Substitutions in an antibody Fv against a DUF1905 domain-containing protein

Target, DUF1905 domain-containing protein: MEETYRFTSELYRWSERASDTWYFVDVPAEESDEIRDRPRMPRGFGSIRVEATIGGTTWRTSIFPGRERYALPVKRAVREAEGVEPGEPVEVVIRTLD

Starting Fv, numbered sequentially along each chain: VH: EVQLVESGGGLVQPGGSLRLSCAASGFTFSDFSMNWVRQAPGKGLEWVGQIKNKPEDYTTHYAESVKGRFTISRDDSKNSLYLQMNSLKTEDTAVYYCARITLDLDDPRSYWGQGTTVTVSS VL: DIVMTQTPLSLSVTPGQPASISCKSSQSLVWPFGFTALNWVLQKPGQSPQRLIYEASTRDSGVPDRFSGSGSGTDFTLKISRVEAEDVGVYYCMQDRKGITFGQGTKLEIK

Predicted starting complex, target first:
């Protein structure tokens, strides 16, 4: 029961005062709706496990529900390996895991 | 292994100043926000403040109880965190911990130093 | 400021029995992306604090599975399914949504 989604979204920076800076790409609204509509075992906070690929780097993480779009965290090791920076469009492949 | 080692504690009179240091090793210090947390004798933990990393412009935040008196700085080339404490009060008497406790998605691990004791007494 | 309130402030538990500690926050700890900024920290006698649980329910590496965290929004619980002697110490809940604030601590002792 895995599905694959390919999209391009802007990498953006997000932080709170006491937290570290987190970096995300949004899963576009259409893809987010498709992901949300699939029946799954509930996880805390509505997160969904994925395998994500940017360029030549693949890693496992979760996507987190935003208001209309899921957000995919892009960890430092991936950003450094692929040379992506906030403000850049990034081509992303995600595969939902079960 | 990861180590955070505080130093610079001691006895100081009210109104005095003291500078604490924290030497970090075993992780890429420059990647993380760093915090000071203190514990008064027989009391609970109290956050003192935070300094963010270079991508966040080394922005600092402080607990209200220390604003204007304490300054947090870091030197990434020396893997060191600092706390400059001015206008010290008896209620600043505590063990001061250097801590990496802010969530990081790449490496969520948390670390605390052994603490250094500051006594403010006349 | 977000106020963190723990109950009870003290526990005395027979080894092998369960323990439960409650933590309430004055504001929601849920971030826009569903992250929960709630942590549990243990300070054993004579030691520095150490984190046990982050994001409300995720155990740190090396933390025994008899420790579990739960809750949402403003109400959180740490459970120890079977208390052991090495579990003695003071347990703090800690929020990191806006600044950092600790609860008052809960002292766990063996009966």

All structures here are computed, and the binding outcomes are predicted from them rather than measured.

Would the light-chain P32S mutant be preferred over the starting design for engaging the target?

Prediction: Yes, it binds better. In CDR-L1, Pro32 only grazes target Trp14, Pro65 and Gly66. Serine rests against Trp14 and hydrogen-bonds to target Glu16, so the gain plausibly comes from supplying a donor, which proline lacks. This mutant becomes the incumbent, the design on which further substitutions are made.

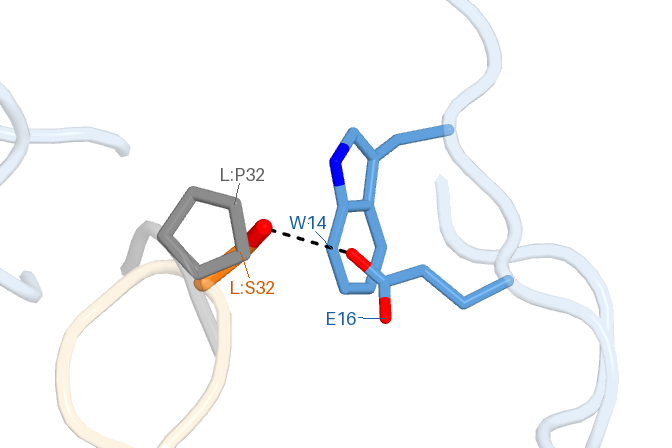
Light-chain P32S, with the old side chain gray, the new one orange, and target Trp14 and Glu16 blue. In every panel, a dashed line is a polar contact in that particular model; the text follows the consensus of the predictions, so the two can differ.

Is heavy-chain D106N better than, worse than or tied with the incumbent?

Prediction: Far worse. Asp106 in CDR-H3 lies against target Lys75 and engages target Arg76 through a salt bridge and a hydrogen bond to its backbone. The mutant cannot be placed reliably on the target, so its contacts are unknown. Asparagine is similar in shape but neutral, which suggests that the charge matters. Asp106 stays.

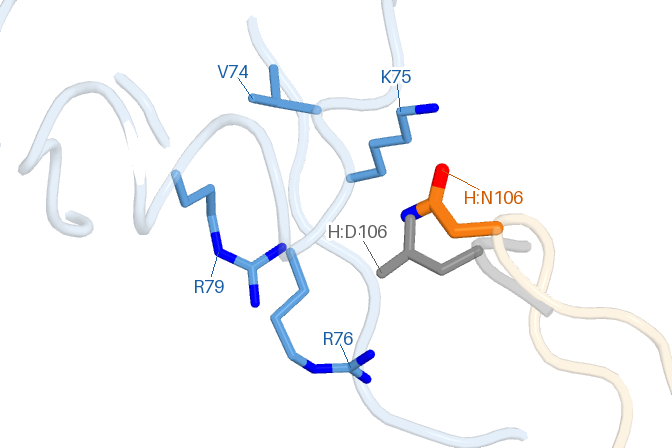
Heavy-chain D106N laid onto the earlier design's pose, with target Val74, Lys75, Arg76 and Arg79.

Does heavy-chain L103T gain or lose affinity for the target?

Prediction: It gains a great deal. Leu103 in CDR-H3 leans on target Trp22 and shares a backbone hydrogen bond with target Asp20. Threonine gives up that packing but bonds to both through its backbone. Heavy-chain Thr102 also gains a bond to Asp20 while heavy-chain Ser33 loses its own, so the smaller, polar residue may let the loop settle differently. L103T is carried forward.

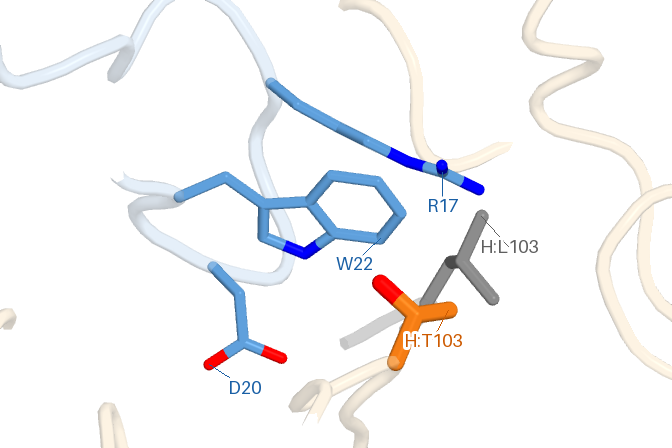
Heavy-chain L103T with target Arg17, Asp20 and Trp22.

How does light-chain D96T compare with the incumbent?

Prediction: It probably underperforms by a wide margin. Asp96 in CDR-L3 forms a salt bridge with target Arg17 and hydrogen bonds with target Ala18 and Ser19. Neutral, branched threonine hardly reaches any of them, and losing this hold on the target loop likely explains the drop. Asp96 is retained.

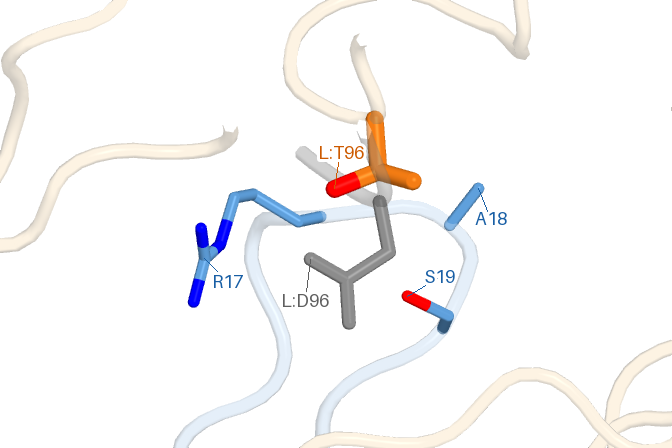
Light-chain D96T with target Arg17, Ala18 and Ser19.

Does heavy-chain D107Y bind more tightly than the incumbent?

Prediction: No, much less tightly. Asp107 in CDR-H3 merely brushes target Arg76, whereas tyrosine lies against target Lys75 and hydrogen-bonds to it. However, heavy-chain Thr103 loses its bond to target Trp22, and heavy-chain Asp104 its salt bridge with Arg76. The added bulk or missing charge may unsettle the loop, and the mutant is dropped.

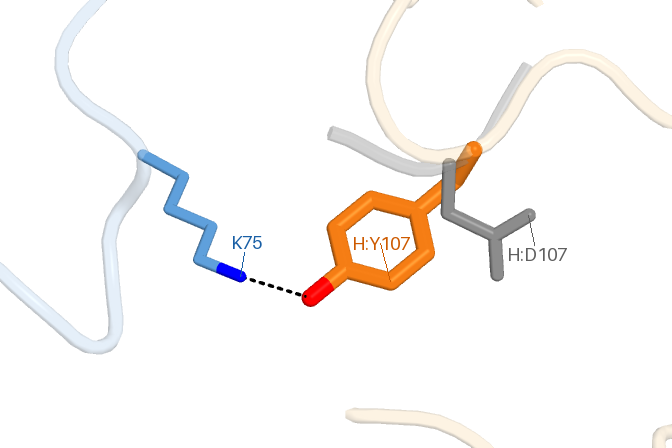
Heavy-chain D107Y with target Lys75, the old binder laid onto the new pose.

Would heavy-chain D106S be preferred over the incumbent?

Prediction: No, the incumbent binds far better. Its Asp106 sits against target Lys75 and Arg76 and hydrogen-bonds to the backbone of Arg76 and Ala77. Serine keeps only a faint contact with Lys75. Since asparagine also fares badly, this basic patch appears to need a carboxylate rather than just a polar group. Aspartate remains.

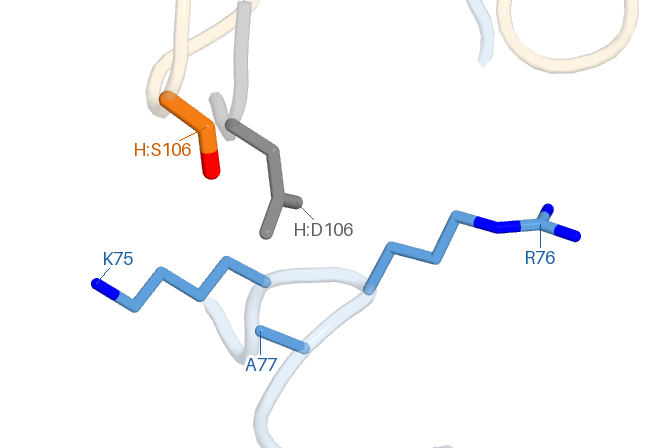
Heavy-chain D106S with target Lys75, Arg76 and Ala77.

Which label fits light-chain F33W against the incumbent: better, worse or tie?

Prediction: Tie. Phe33 in CDR-L1 nestles among target Trp14, Phe24, Phe64, Gly66 and Ala71. Tryptophan keeps all but Gly66, so the larger ring seems to fit this hydrophobic patch without adding anything. Phe33 stays.

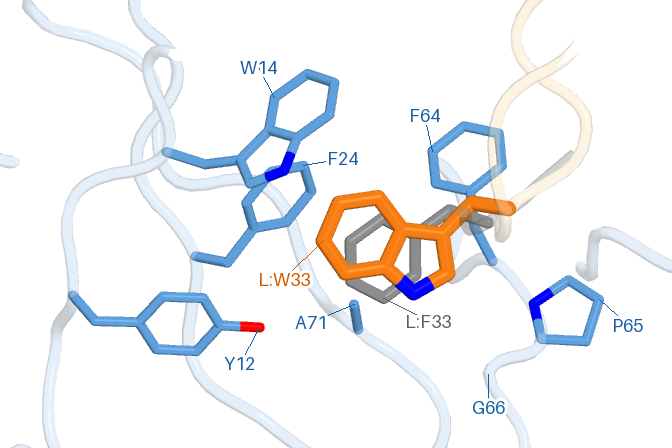
Light-chain F33W with target residues including Trp14, Phe24, Phe64 and Ala71.

Does light-chain W31L gain or lose affinity?

Prediction: It gains affinity. Trp31 in CDR-L1 contacts target Trp14 and Glu16, and leucine keeps both while adding target Arg17. Light-chain Ser32 gains a hydrogen bond from its backbone to Glu16, and light-chain Asp96 now presses against Arg17. The smaller hydrophobic side chain may allow a closer fit. W31L joins the incumbent.

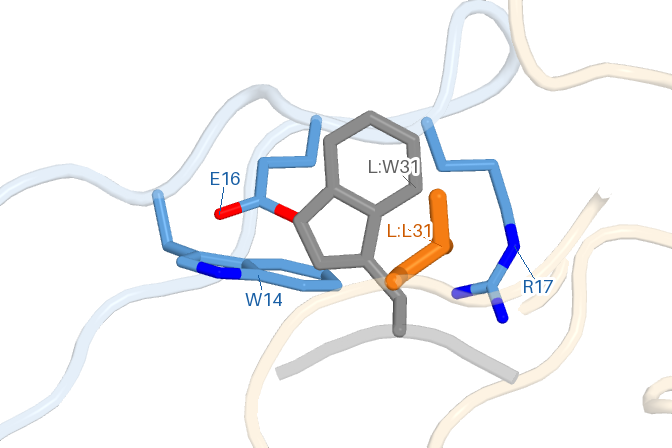
Light-chain W31L with target Trp14, Glu16 and Arg17.

How does light-chain F33L affect the binder?

Prediction: It probably matches the incumbent. Like phenylalanine, leucine covers target Trp14, Phe24, Phe64 and Ala71, although it misses Gly66. Together with F33W, this suggests that the patch accepts sizeable hydrophobic side chains whether or not they are aromatic. The incumbent stands.

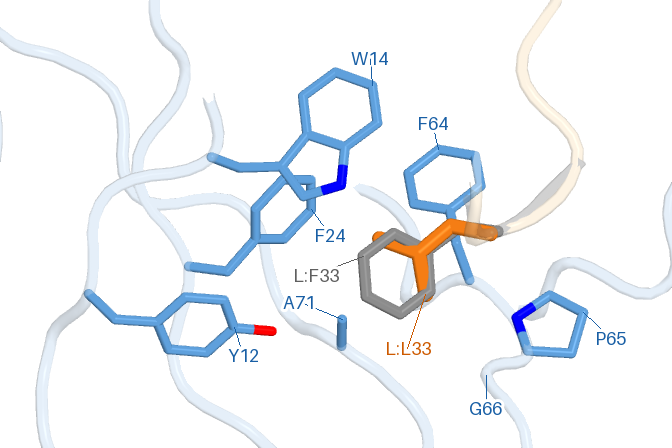
Light-chain F33L with target residues including Trp14, Phe24, Phe64 and Ala71.

Does heavy-chain P55A hold the target more tightly than the incumbent does?

Prediction: No, about as tightly. Pro55 in CDR-H2 hydrogen-bonds to target Arg13 through its backbone, and alanine does the same. A main-chain contact can survive a change of side chain, which would explain the tie. Proline is kept.

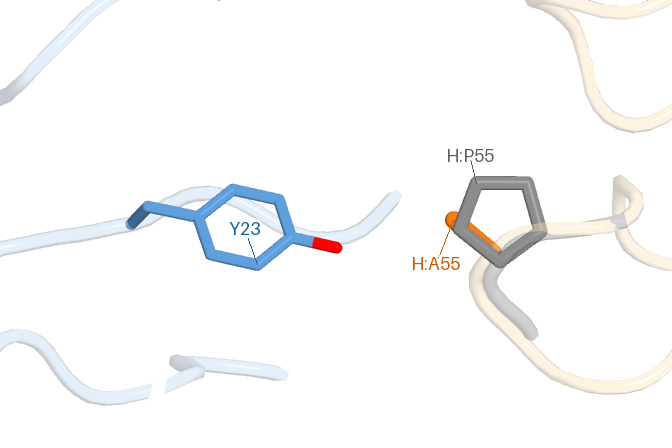
Heavy-chain P55A with target Tyr23.

Would heavy-chain S33G be preferred for engaging the target?

Prediction: No, neither it nor the incumbent binds better. Ser33 in CDR-H1 now only skims target Ser19, and glycine makes no lasting contact. There is apparently little to lose by removing the hydroxyl. The substitution is not adopted.

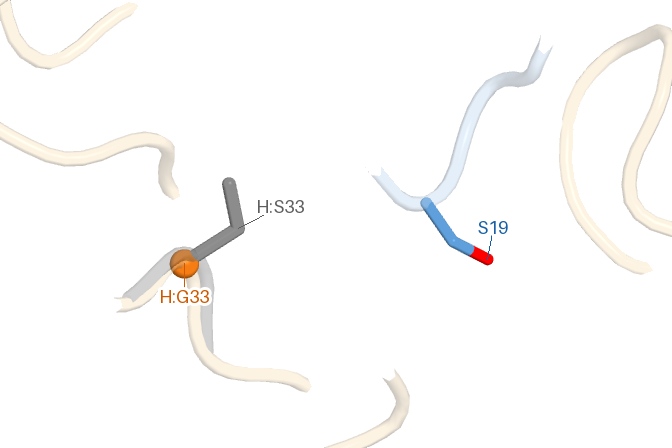
Heavy-chain S33G with target Ser19.

Is light-chain L31D better than, worse than or tied with the incumbent?

Prediction: Worse. Aspartate keeps leucine's contacts with target Trp14 and Arg17 and adds a salt bridge to the latter, but it no longer lies against target Glu16. Heavy-chain Thr103 also loses a hydrogen bond to Arg17, and light-chain Phe33 its contact with target Phe64. A charge beside an aromatic ring and another acid may cost more than the bridge returns. Leu31 stays.

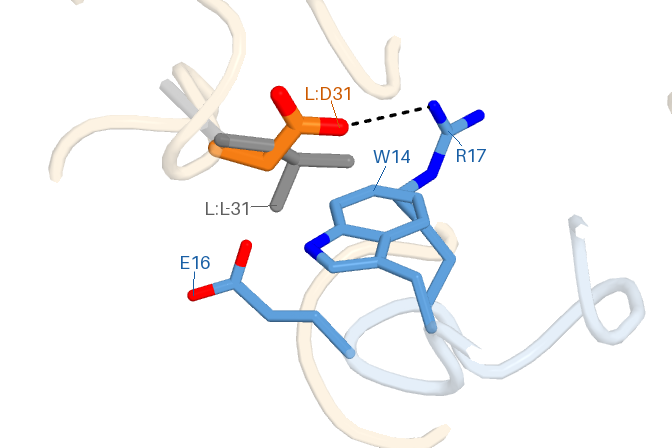
Light-chain L31D with target Trp14, Glu16 and Arg17.

Does heavy-chain S33T gain or lose affinity?

Prediction: Neither, as affinity is essentially unchanged. Serine grazes target Ser19, and threonine grazes both Ala18 and Ser19. The extra methyl group seems to find nothing substantial to rest on, and serine is retained.

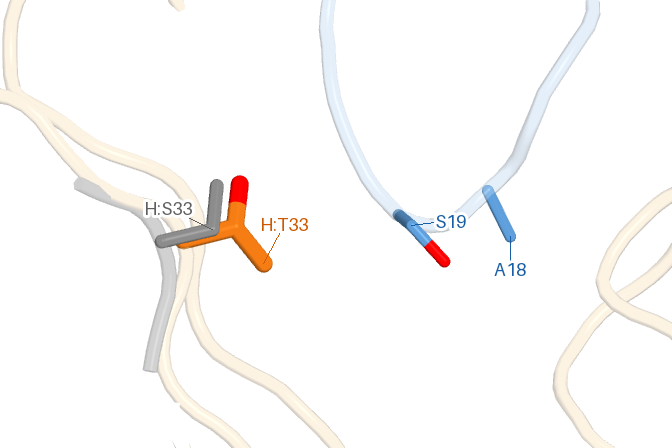
Heavy-chain S33T with target Ala18 and Ser19.

How does light-chain R97Y fare against the incumbent?

Prediction: It probably matches it. Arg97 in CDR-L3 has only glancing contact with target Glu16 and Ala18. Tyrosine touches these and target Arg17 just as lightly, so neither the charge nor the ring appears to contribute much. Arg97 remains.

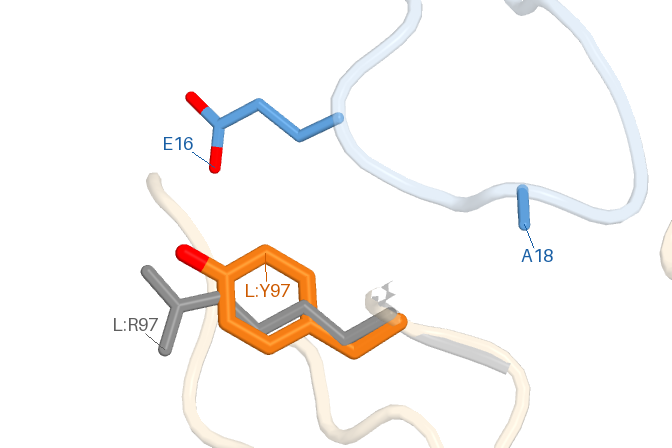
Light-chain R97Y with target Glu16 and Ala18.

Does heavy-chain P55E bind more tightly than the incumbent?

Prediction: No, about as tightly. Glutamate preserves proline's backbone bond to target Arg13, and adds packing against target Tyr23 and a salt bridge with target Arg79. The contacts do not explain why these additions bring no gain. The incumbent is unchanged.

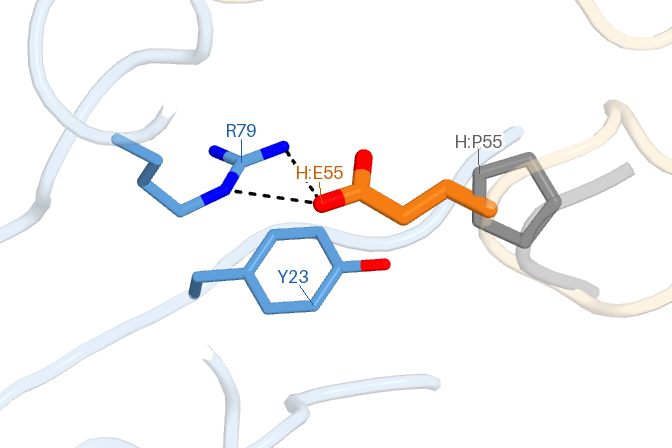
Heavy-chain P55E with target Tyr23 and Arg79.

Would heavy-chain L105Q be preferred over the incumbent?

Prediction: No, neither binds better. Leu105 in CDR-H3 rests on target Trp22, Pro73 and Lys75. Glutamine loses Pro73 but hydrogen-bonds to the backbone of target Tyr23, perhaps an even trade of nonpolar for polar contact. Leucine stays.

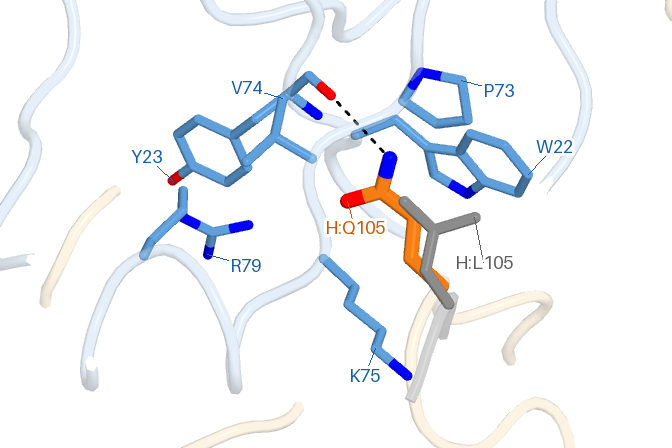
Heavy-chain L105Q with target residues including Trp22, Tyr23, Pro73 and Lys75.

The best design overall combines heavy-chain L103T with light-chain W31L/P32S. It is predicted to bind far better than the starting Fv, and its interface is modelled with confidence.

Final Fv: VH: EVQLVESGGGLVQPGGSLRLSCAASGFTFSDFSMNWVRQAPGKGLEWVGQIKNKPEDYTTHYAESVKGRFTISRDDSKNSLYLQMNSLKTEDTAVYYCARITTDLDDPRSYWGQGTTVTVSS VL: DIVMTQTPLSLSVTPGQPASISCKSSQSLVLSFGFTALNWVLQKPGQSPQRLIYEASTRDSGVPDRFSGSGSGTDFTLKISRVEAEDVGVYYCMQDRKGITFGQGTKLEIK

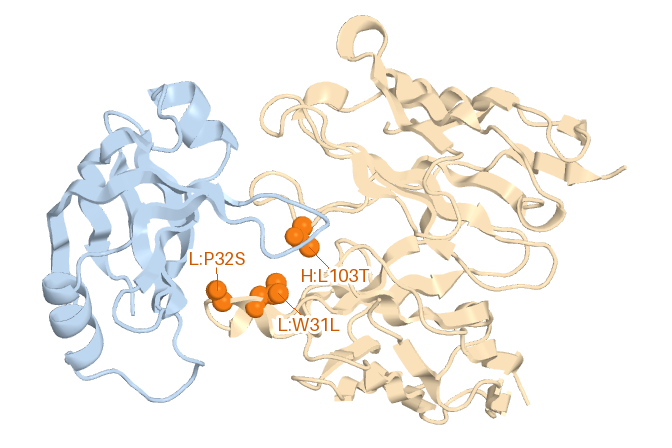
The whole final complex, with the target pale blue, the binder pale orange and the side chains that differ from the start as orange spheres.

The predictions favor a binder with two acidic anchors: heavy-chain Asp106 against target Lys75, Arg76 and Ala77, and light-chain Asp96 against target Arg17, Ala18 and Ser19. At heavy-chain position 103, they strongly prefer threonine to leucine, with hydrogen bonds to target Arg17, Asp20 and Trp22. Beside target Trp14 and Glu16, they favor a medium-sized hydrophobic residue, leucine, at light-chain position 31 and a small hydrogen-bond donor, serine, at position 32. Light-chain position 33 covers the target's aromatic patch about equally well with phenylalanine, tryptophan or leucine.

Heavy-chain positions 33, 55 and 105 and light-chain position 97 tolerate the substitutions tried, without predicted benefit. The changes to avoid are neutral replacements for either anchor, aspartate at light-chain position 31 and tyrosine at heavy-chain position 107. The last two each make an attractive new contact, but existing contacts are lost around them and predicted binding falls.